# Designing an antibody Fv against a Thermanaerothrix response regulator

The target is a response regulator from Thermanaerothrix, possibly a single domain of it.

Target sequence: MNETAEFSSASRRPVVILAERDALVRDLLATALKRLNLKVVTAAEGDEALTLCYQQPPDLLITDIWLPHLNGLDLIRRLKQEDRLIHTQVIIITSLGFPEVVAEAAALGVQDFLIKPVDTEELLARVQRRLG

Starting Fv, numbered sequentially along each chain: VH: QVQLVQSGAEVKKPGSSVKVSCKASGGSFDQYSIIWVRQAPGQGLEWMGRIILILDRTNYAQKFQGRVTITADKSTTTAYMELSSLRSEDTAVYYCARMGFGSGGLALADWGQGTLVTVSS VL: DIQMTQSPSTLSASVGDRVTITCRASQSIGNSLAWYQQKPGKAPKLLIYKALNLQSGVPSRFSGSGSGTEFTLTISSLQPDDFATYYCQQLSGAPYTFGQGTKLEIK

The predicted pose of the binder on its target:
Amino acid sequence: MNETAEFSSASRRPVVILAERDALVRDLLATALKRLNLKVVTAAEGDEALTLCYQQPPDLLITDIWLPHLNGLDLIRRLKQEDRLIHTQVIIITSLGFPEVVAEAAALGVQDFLIKPVDTEELLARVQRRLG
Amino acid sequence: QVQLVQSGAEVKKPGSSVKVSCKASGGSFDQYSIIWVRQAPGQGLEWMGRIILILDRTNYAQKFQGRVTITADKSTTTAYMELSSLRSEDTAVYYCARMGFGSGGLALADWGQGTLVTVSS
Amino acid sequence: DIQMTQSPSTLSASVGDRVTITCRASQSIGNSLAWYQQKPGKAPKLLIYKALNLQSGVPSRFSGSGSGTEFTLTISSLQPDDFATYYCQQLSGAPYTFGQGTKLEIK
């Protein structure tokens, strides 16, 4: 045993920030995500989520657009402007599926746009794809 | 159940402006888009514009670009449509409607009662 | 802008008849189409969304079909309450244009 194989198994748990204003939906999604051996940090508001991202850059942001004090699109836009957050992956889960909103998310580089209600198994598959 | 109640009928002179209000109750005001549609006497429905409330973003039909302004006041849960430089052809019933995700798709599920605006000299 | 064309402009039918109204889009809109009923002096009422889906509270005699550029509203057995004007609307992109309307008159 003389190589990096021993170090590669020491990867820390990926950090996910889940930004969702509805407490029941937030709890449901957070519980589902914990099945993937992830560190899940939750936020109810956009400005809270942004603060958490600055304090400890996550591997993945899962966010609604309908968030108080900073909407989810503006949250993502701010993340894309920060060098240490440029590699953070993003999944949007929202009821705001207007064509113009979907197009704006795509222009920000977000390709995982899920319309509520979302199947938790579908969410977990997308999370694994983004973190894998 | 979202209820949309509009301001009362108005009579206006050509060249003036009108501002129609649309007060929403029920549901979360900033969760949906408010759409403005008009209908001239004996005519069909004409889309004027909309506001996506959480994003504070507007889109207007090209025909009305420069004459229409759609705004909202979250504290009073009221949307407004202002149409300037009125002409006799602007005589119509003006509706507000909610466009949102209700029932899993985009549609105008909730409508105001309409506001008649008459433009005459 | 996407133009929406309805046919016929006026339709006369008897109670119990099967009635079909068509709507054509100038370009593909996928399934992003809604149907509305409007009675004189009233605001429009949503009947069908996403081309095929019946709005809650709408009688099952109403149905929608189609996708892409060709869409149909069907009333399987016309009732006296169905006298109205019907509109289609595309929701694929702003401006969210309407068809010109179809007036359904009961003989």

Every structure and effect on binding here is a computational call on a modelled interface, not a measurement.

## Around the target's Phe98 and Glu100

What is the verdict on heavy-chain p.Ile52Tyr? It is predicted to be strongly detrimental. In the starting design, our first baseline, this CDR-H2 isoleucine rests against the target's Phe98. With tyrosine, the antibody cannot be placed reliably, so there are no new contacts to inspect. The longer, rigid ring may simply not fit here.

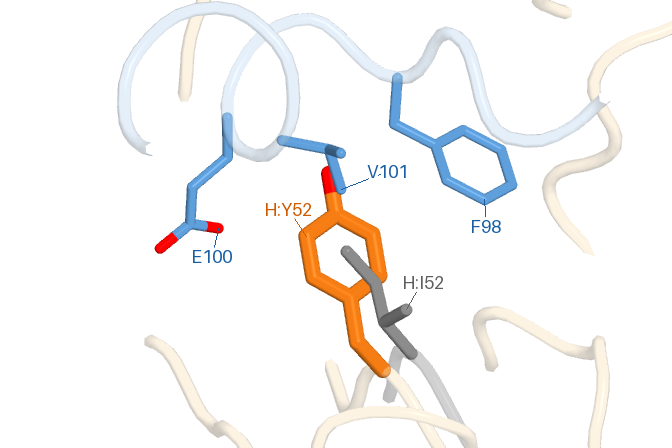
Heavy-chain p.Ile52Tyr near the target's Phe98, Glu100 and Val101, with the old side chain gray, the new one orange and target residues blue. These views use one predicted model apiece and draw its polar contacts as dashes; some don't hold up in repeat predictions, and the text doesn't count them.

Would a variant with heavy-chain p.Arg50Gln and p.Leu106Ile and light-chain p.Ser92Val bind better or worse than the baseline? Better, by prediction, and it becomes the new baseline. In CDR-H2, Arg50 forms a salt bridge with the target's Glu100, which the neutral Gln50 only grazes. In CDR-H3, Leu106 meets the target's Phe98 and Pro99, while Ile106 keeps only Pro99. Light-chain residue 92 just brushes Pro99 either way.

Elsewhere, heavy-chain Gln31 and Ile54 reach the target's Leu96, Ile52 moves from Phe98 to Glu100, and Asp30 loses its salt bridge to the target's Arg21. Better nonpolar packing may outweigh the lost charge pairs, but no single mutation can take the credit.

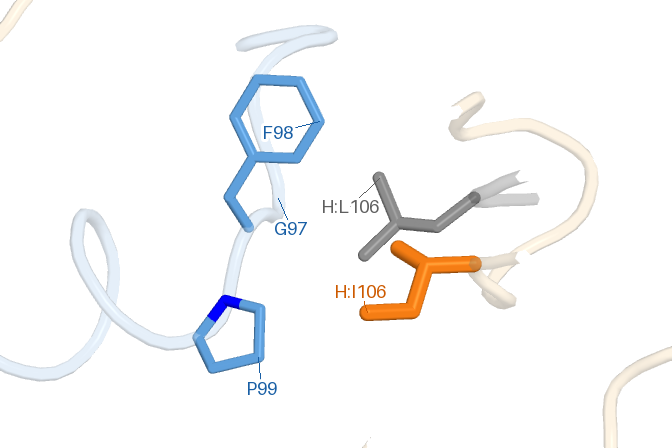
Heavy-chain p.Leu106Ile with the target's Gly97, Phe98 and Pro99.

## CDR-H1, CDR-H3 and their neighbors

Could you tell me whether heavy-chain p.Asp30Gly with p.Phe101Tyr loses or gains affinity? It gains predicted affinity, and both mutations are carried forward. In CDR-H1, Asp30 lies against the target's Trp66 and hydrogen-bonds to it, whereas glycine hardly reaches it. In CDR-H3, tyrosine keeps phenylalanine's contacts with the target's Gly97 and Ile115. Heavy-chain Ile54 also picks up the target's Asn71, and Leu55 its Glu104. The mutated residues' own contacts do not explain the gain, though glycine's flexibility might let the loops settle differently.

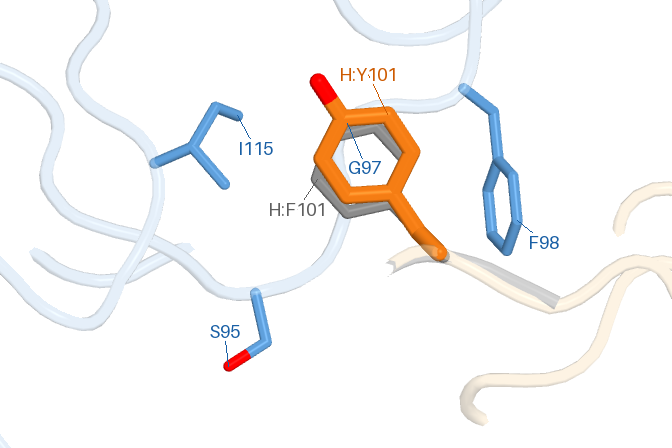
Heavy-chain p.Phe101Tyr with the target's Ser95, Gly97, Phe98 and Ile115.

Suppose we need a binder at least as good as the baseline: does heavy-chain p.Gln31Glu with p.Leu108Arg clear that bar? No, it is predicted to fall far short. Glu31, in CDR-H1, keeps glutamine's contacts with the target's Trp66 and Leu96 and adds a hydrogen bond to Ser95. Residue 108, in CDR-H3, has no lasting contact with the target in either form.

However, heavy-chain Met99 loses the target's Phe98, and Ile106 loses Pro99. A hydrogen bond to Glu100, which heavy-chain Gln50 makes in the current baseline, passes to Asn59. Either new charge could be responsible, glutamate by sitting against nonpolar side chains or arginine by disturbing CDR-H3.

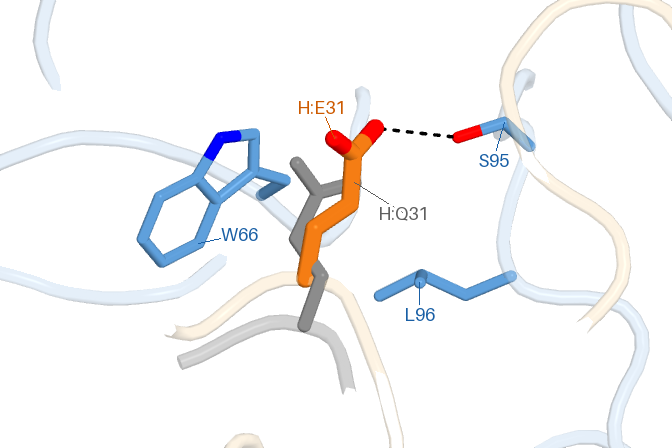
Heavy-chain p.Gln31Glu with the target's Trp66, Ser95 and Leu96.

What is the verdict on heavy-chain p.Ser33Met and p.Leu55Ile together with light-chain p.Leu91Ile? Detrimental, in the prediction. Met33, in CDR-H1, touches the target's Phe98 just as serine does. In CDR-H2, Leu55 lies along the target's helix at Glu100, Val101 and Glu104, but Ile55 meets Leu73 instead. Light-chain residue 91 loses its faint contact with the target's Pro99, and light-chain Tyr96 also comes away from that proline. Isoleucine branches closer to the backbone than leucine and may fit the helix less well, although the three mutations cannot be separated.

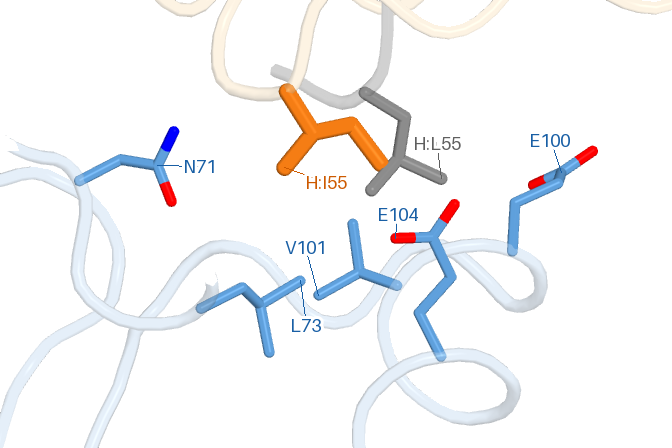
Heavy-chain p.Leu55Ile with the target's Asn71, Leu73, Glu100, Val101 and Glu104.

Would heavy-chain p.Gln31Glu with p.Ser33Ala bind better or worse than the baseline? Much worse, as modelled. Glu31 again hydrogen-bonds to the target's Ser95 and stays on Trp66, but now loses Leu96. Ala33 scarcely reaches the target's Phe98, where serine sits snugly. Heavy-chain Leu55 also slides from the target's Glu100 and Val101 toward Asn71 and Leu73. The added hydrogen bond does not appear to repay the disturbed packing.

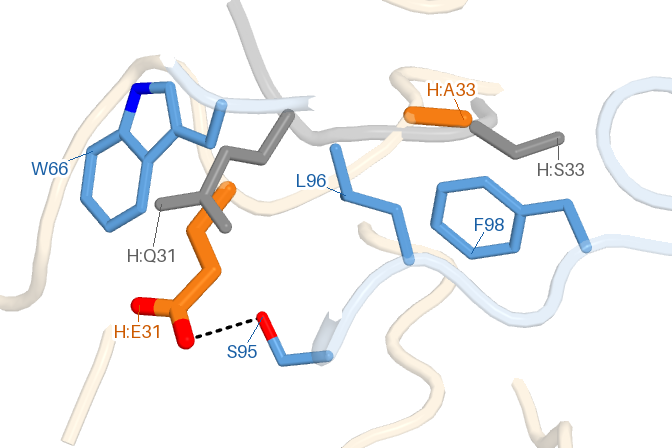
Heavy-chain p.Gln31Glu and p.Ser33Ala with the target's Trp66, Ser95, Leu96 and Phe98.

## Facing the target's Glu100, Phe98 and Trp66

Does heavy-chain p.Gln50Arg, which restores the starting residue, lose or gain affinity? It is predicted to lose a great deal. Gln50 hydrogen-bonds to the target's Glu100, while the arginine variant has no dependable placement. Arginine forms a salt bridge here in the starting design, so the charge is plausible, but the altered interface may no longer accommodate its length.

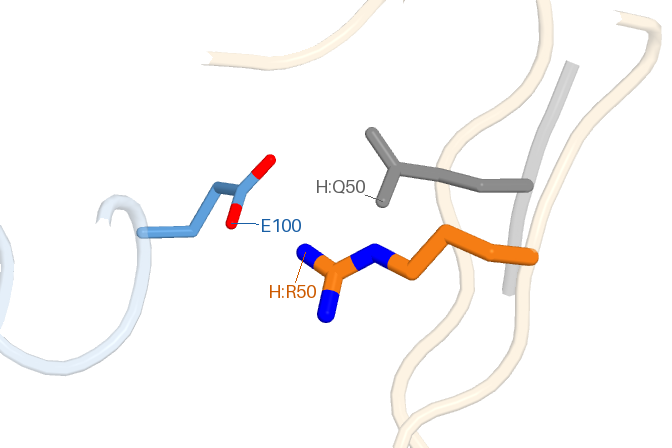
Heavy-chain p.Gln50Arg with the target's Glu100.

Does heavy-chain p.Ser33Ala on its own at least match the baseline? No, it falls short in the prediction. Removing the hydroxyl leaves only a glancing contact with the target's Phe98. Heavy-chain Gln31, Ile54 and Leu55 also lose the target's Leu96, Ile65 and Glu104, respectively, so serine may help position the surrounding loops. The setback is smaller than with Glu31 included, suggesting that glutamate carries a cost of its own.

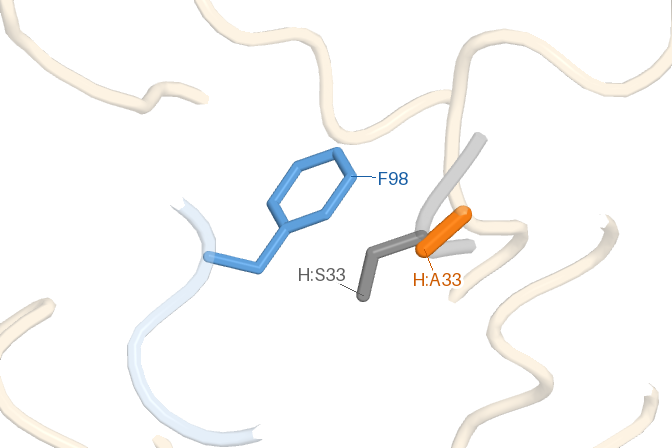
Heavy-chain p.Ser33Ala with the target's Phe98.

What is the verdict on heavy-chain p.Gln31Glu with p.Ala107Ser? It is computed to be detrimental. Glu31 keeps the contacts with the target's Trp66 and Leu96 and adds a hydrogen bond to Trp66. Residue 107, in CDR-H3, makes no stable target contact before or after. The contacts do not account for the loss, but the cost of stripping water from a carboxylate beside nonpolar residues would fit all the Glu31 variants.

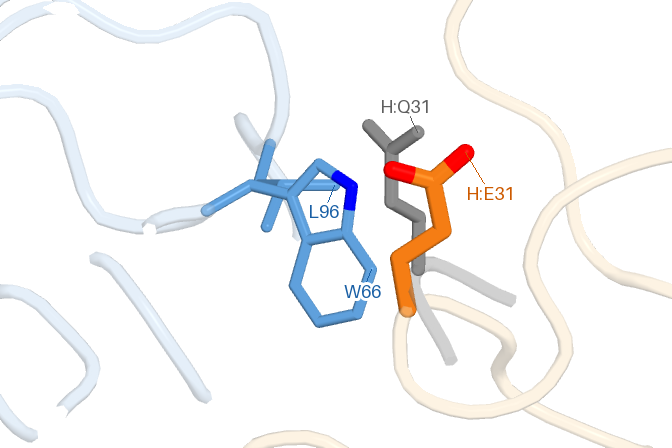
Heavy-chain p.Gln31Glu with the target's Trp66 and Leu96.

Would heavy-chain p.Gln31Ile bind better or worse than the baseline? It is expected to bind better, and it becomes the new baseline. Isoleucine touches the same target residues, Trp66 and Leu96, but offers hydrocarbon in place of a polar amide, which probably suits them better.

CDR-H3 adjusts too. Heavy-chain Tyr101 trades the target's Gly97 and Ile115 for Leu96 and Phe98, and Gly102 forms a backbone-to-backbone hydrogen bond with the target's Ser95. Heavy-chain Ile54 gives up Trp66. Because this mutation comes alone, the net gain can be assigned to it.

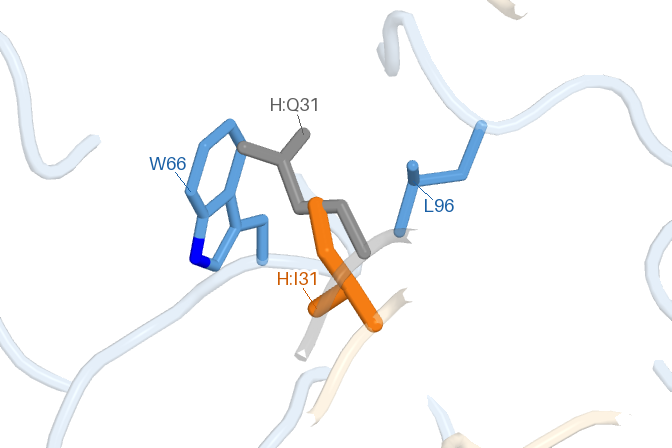
Heavy-chain p.Gln31Ile with the target's Trp66 and Leu96.

With Ile31 in place, can you tell whether heavy-chain p.Gln50Arg loses or gains affinity? Predicted affinity drops sharply. The baseline's Gln50 still hydrogen-bonds to the target's Glu100, and arginine again leaves the position of the antibody uncertain. The change in CDR-H1 does not appear to make arginine any easier to accommodate.

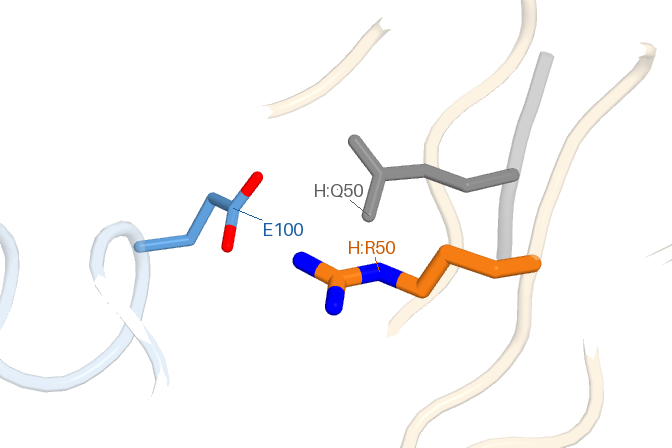
Heavy-chain p.Gln50Arg beside the target's Glu100.

## The heavy-chain loops along the target's Ser95 to Glu100

If the baseline is our bar, does heavy-chain p.Ser33Ala with p.Gly105Arg clear it? No, the prediction puts it far below. Ala33 keeps serine's contact with the target's Phe98, and residue 105, in CDR-H3, has no persistent target contact as glycine or arginine. Yet heavy-chain Ser28 loses the target's Trp66, Ile31 loses Leu96 and Ile52 loses Glu100, while Ile54 and Leu55 find other partners. Replacing a flexible glycine with a large charged residue may reshape the loop and shift its neighbors.

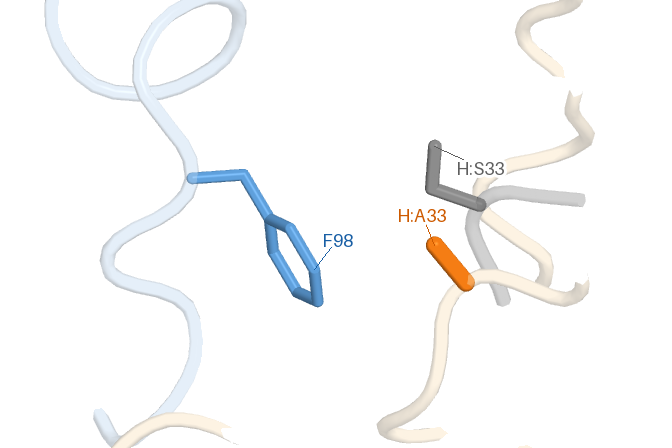
Heavy-chain p.Ser33Ala beside the target's Phe98.

What is the verdict on heavy-chain p.Ser33Ala alone in this baseline? Detrimental, by prediction. Alanine still meets the target's Phe98, but the backbone hydrogen bond between heavy-chain Gly102 and the target's Ser95 disappears. This again suggests that serine supports the arrangement around it. The milder loss also implies that Arg105 adds to the damage in the preceding variant.

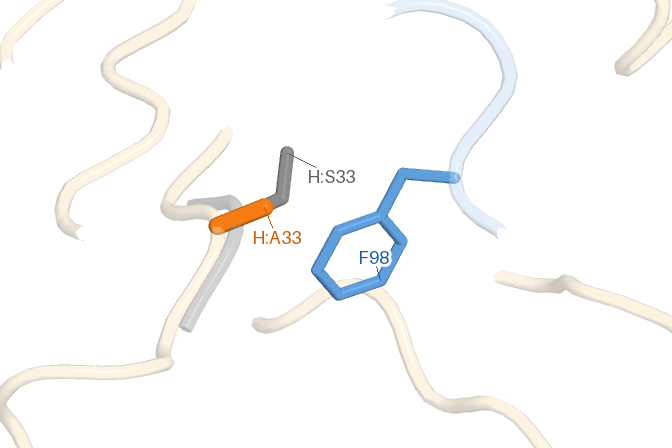
Heavy-chain p.Ser33Ala and the target's Phe98.

Would heavy-chain p.Gln50Arg with p.Ser103Ala bind better or worse than the baseline? Far worse, as computed. In the baseline, Gln50 hydrogen-bonds to the target's Glu100, and Ser103, in CDR-H3, skims its Lys116 and Pro117. The variant yields no trustworthy complex. Arg50 does that by itself, so we learn little about Ala103.

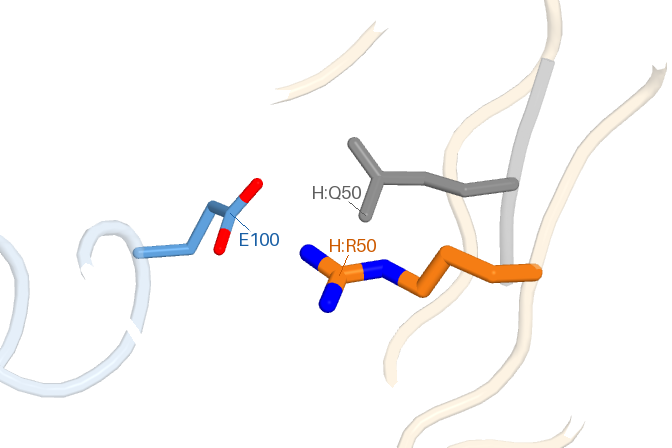
Heavy-chain p.Gln50Arg and the target's Glu100.

Could you say whether heavy-chain p.Gln50His loses or gains affinity? It loses heavily in the prediction. Histidine preserves the hydrogen bond to the target's Glu100, but the antibody shifts on the target. Heavy-chain Ile31 loses the target's Leu96, Ile54 trades Ile65 and Asn71 for Trp66, and Ile52 gains Phe98. The rigid ring may need a different geometry to make the same bond, at the expense of the surrounding fit.

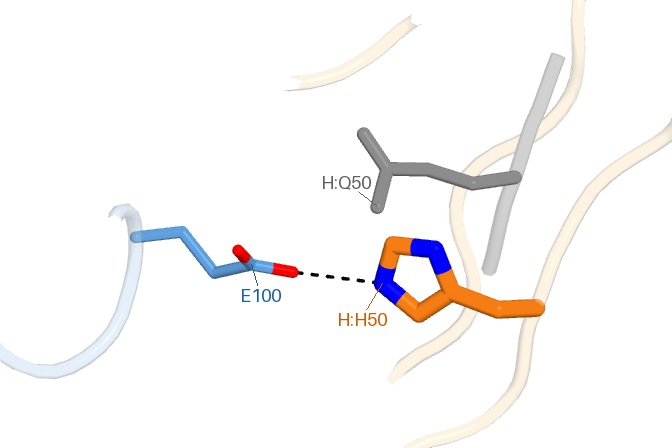
Heavy-chain p.Gln50His with the target's Glu100.

## The whole interface

The best design is the baseline established by heavy-chain p.Gln31Ile. It also carries heavy-chain p.Asp30Gly, p.Arg50Gln, p.Phe101Tyr and p.Leu106Ile, and light-chain p.Ser92Val. Its interface is modelled with confidence, and it is predicted to bind far better than the starting design.

Final sequence: VH: QVQLVQSGAEVKKPGSSVKVSCKASGGSFGIYSIIWVRQAPGQGLEWMGQIILILDRTNYAQKFQGRVTITADKSTTTAYMELSSLRSEDTAVYYCARMGYGSGGIALADWGQGTLVTVSS VL: DIQMTQSPSTLSASVGDRVTITCRASQSIGNSLAWYQQKPGKAPKLLIYKALNLQSGVPSRFSGSGSGTEFTLTISSLQPDDFATYYCQQLVGAPYTFGQGTKLEIK

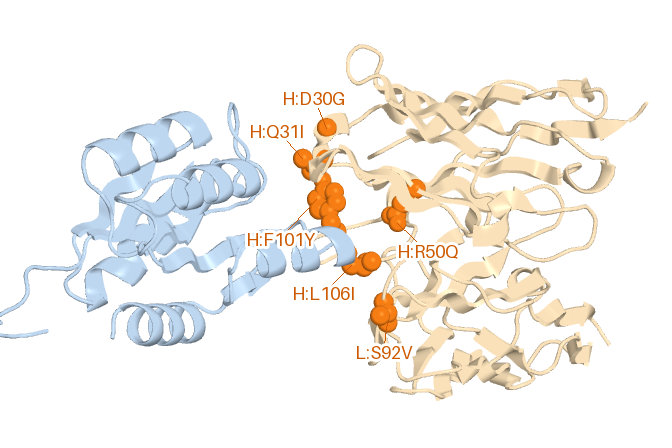
The whole final complex, with the target pale blue, the binder pale orange and side chains that differ from the start as orange spheres.

The predictions favor nonpolar cover for the target's Trp66, Leu96, Phe98 and Pro99. Heavy-chain Ile31 serves the first two, while Met99, Tyr101 and Ile106 gather around Phe98, with Ile106 also reaching Pro99. Heavy-chain Ser33 is preferred beside Phe98, and Gly102 bonds to the backbone of the target's Ser95.

At the target's Glu100, they favor neutral hydrogen-bond donors, heavy-chain Gln50 and light-chain Tyr96. Aliphatic heavy-chain Ile52 and Leu55 lie along that helix, Ile54 covers the target's Ile65 and Asn71, and heavy-chain Arg57 keeps a salt bridge to the target's Glu104.

In the heavy chain, they disfavor tyrosine at 52, alanine at 33, and arginine or histidine in place of Gln50. Glutamate at 31 and arginine at 105 or 108 also look unfavorable, though these appear only in combinations. Across these predictions, an extra hydrogen bond or a possible charge pair seems to count for less than keeping the nonpolar fit intact.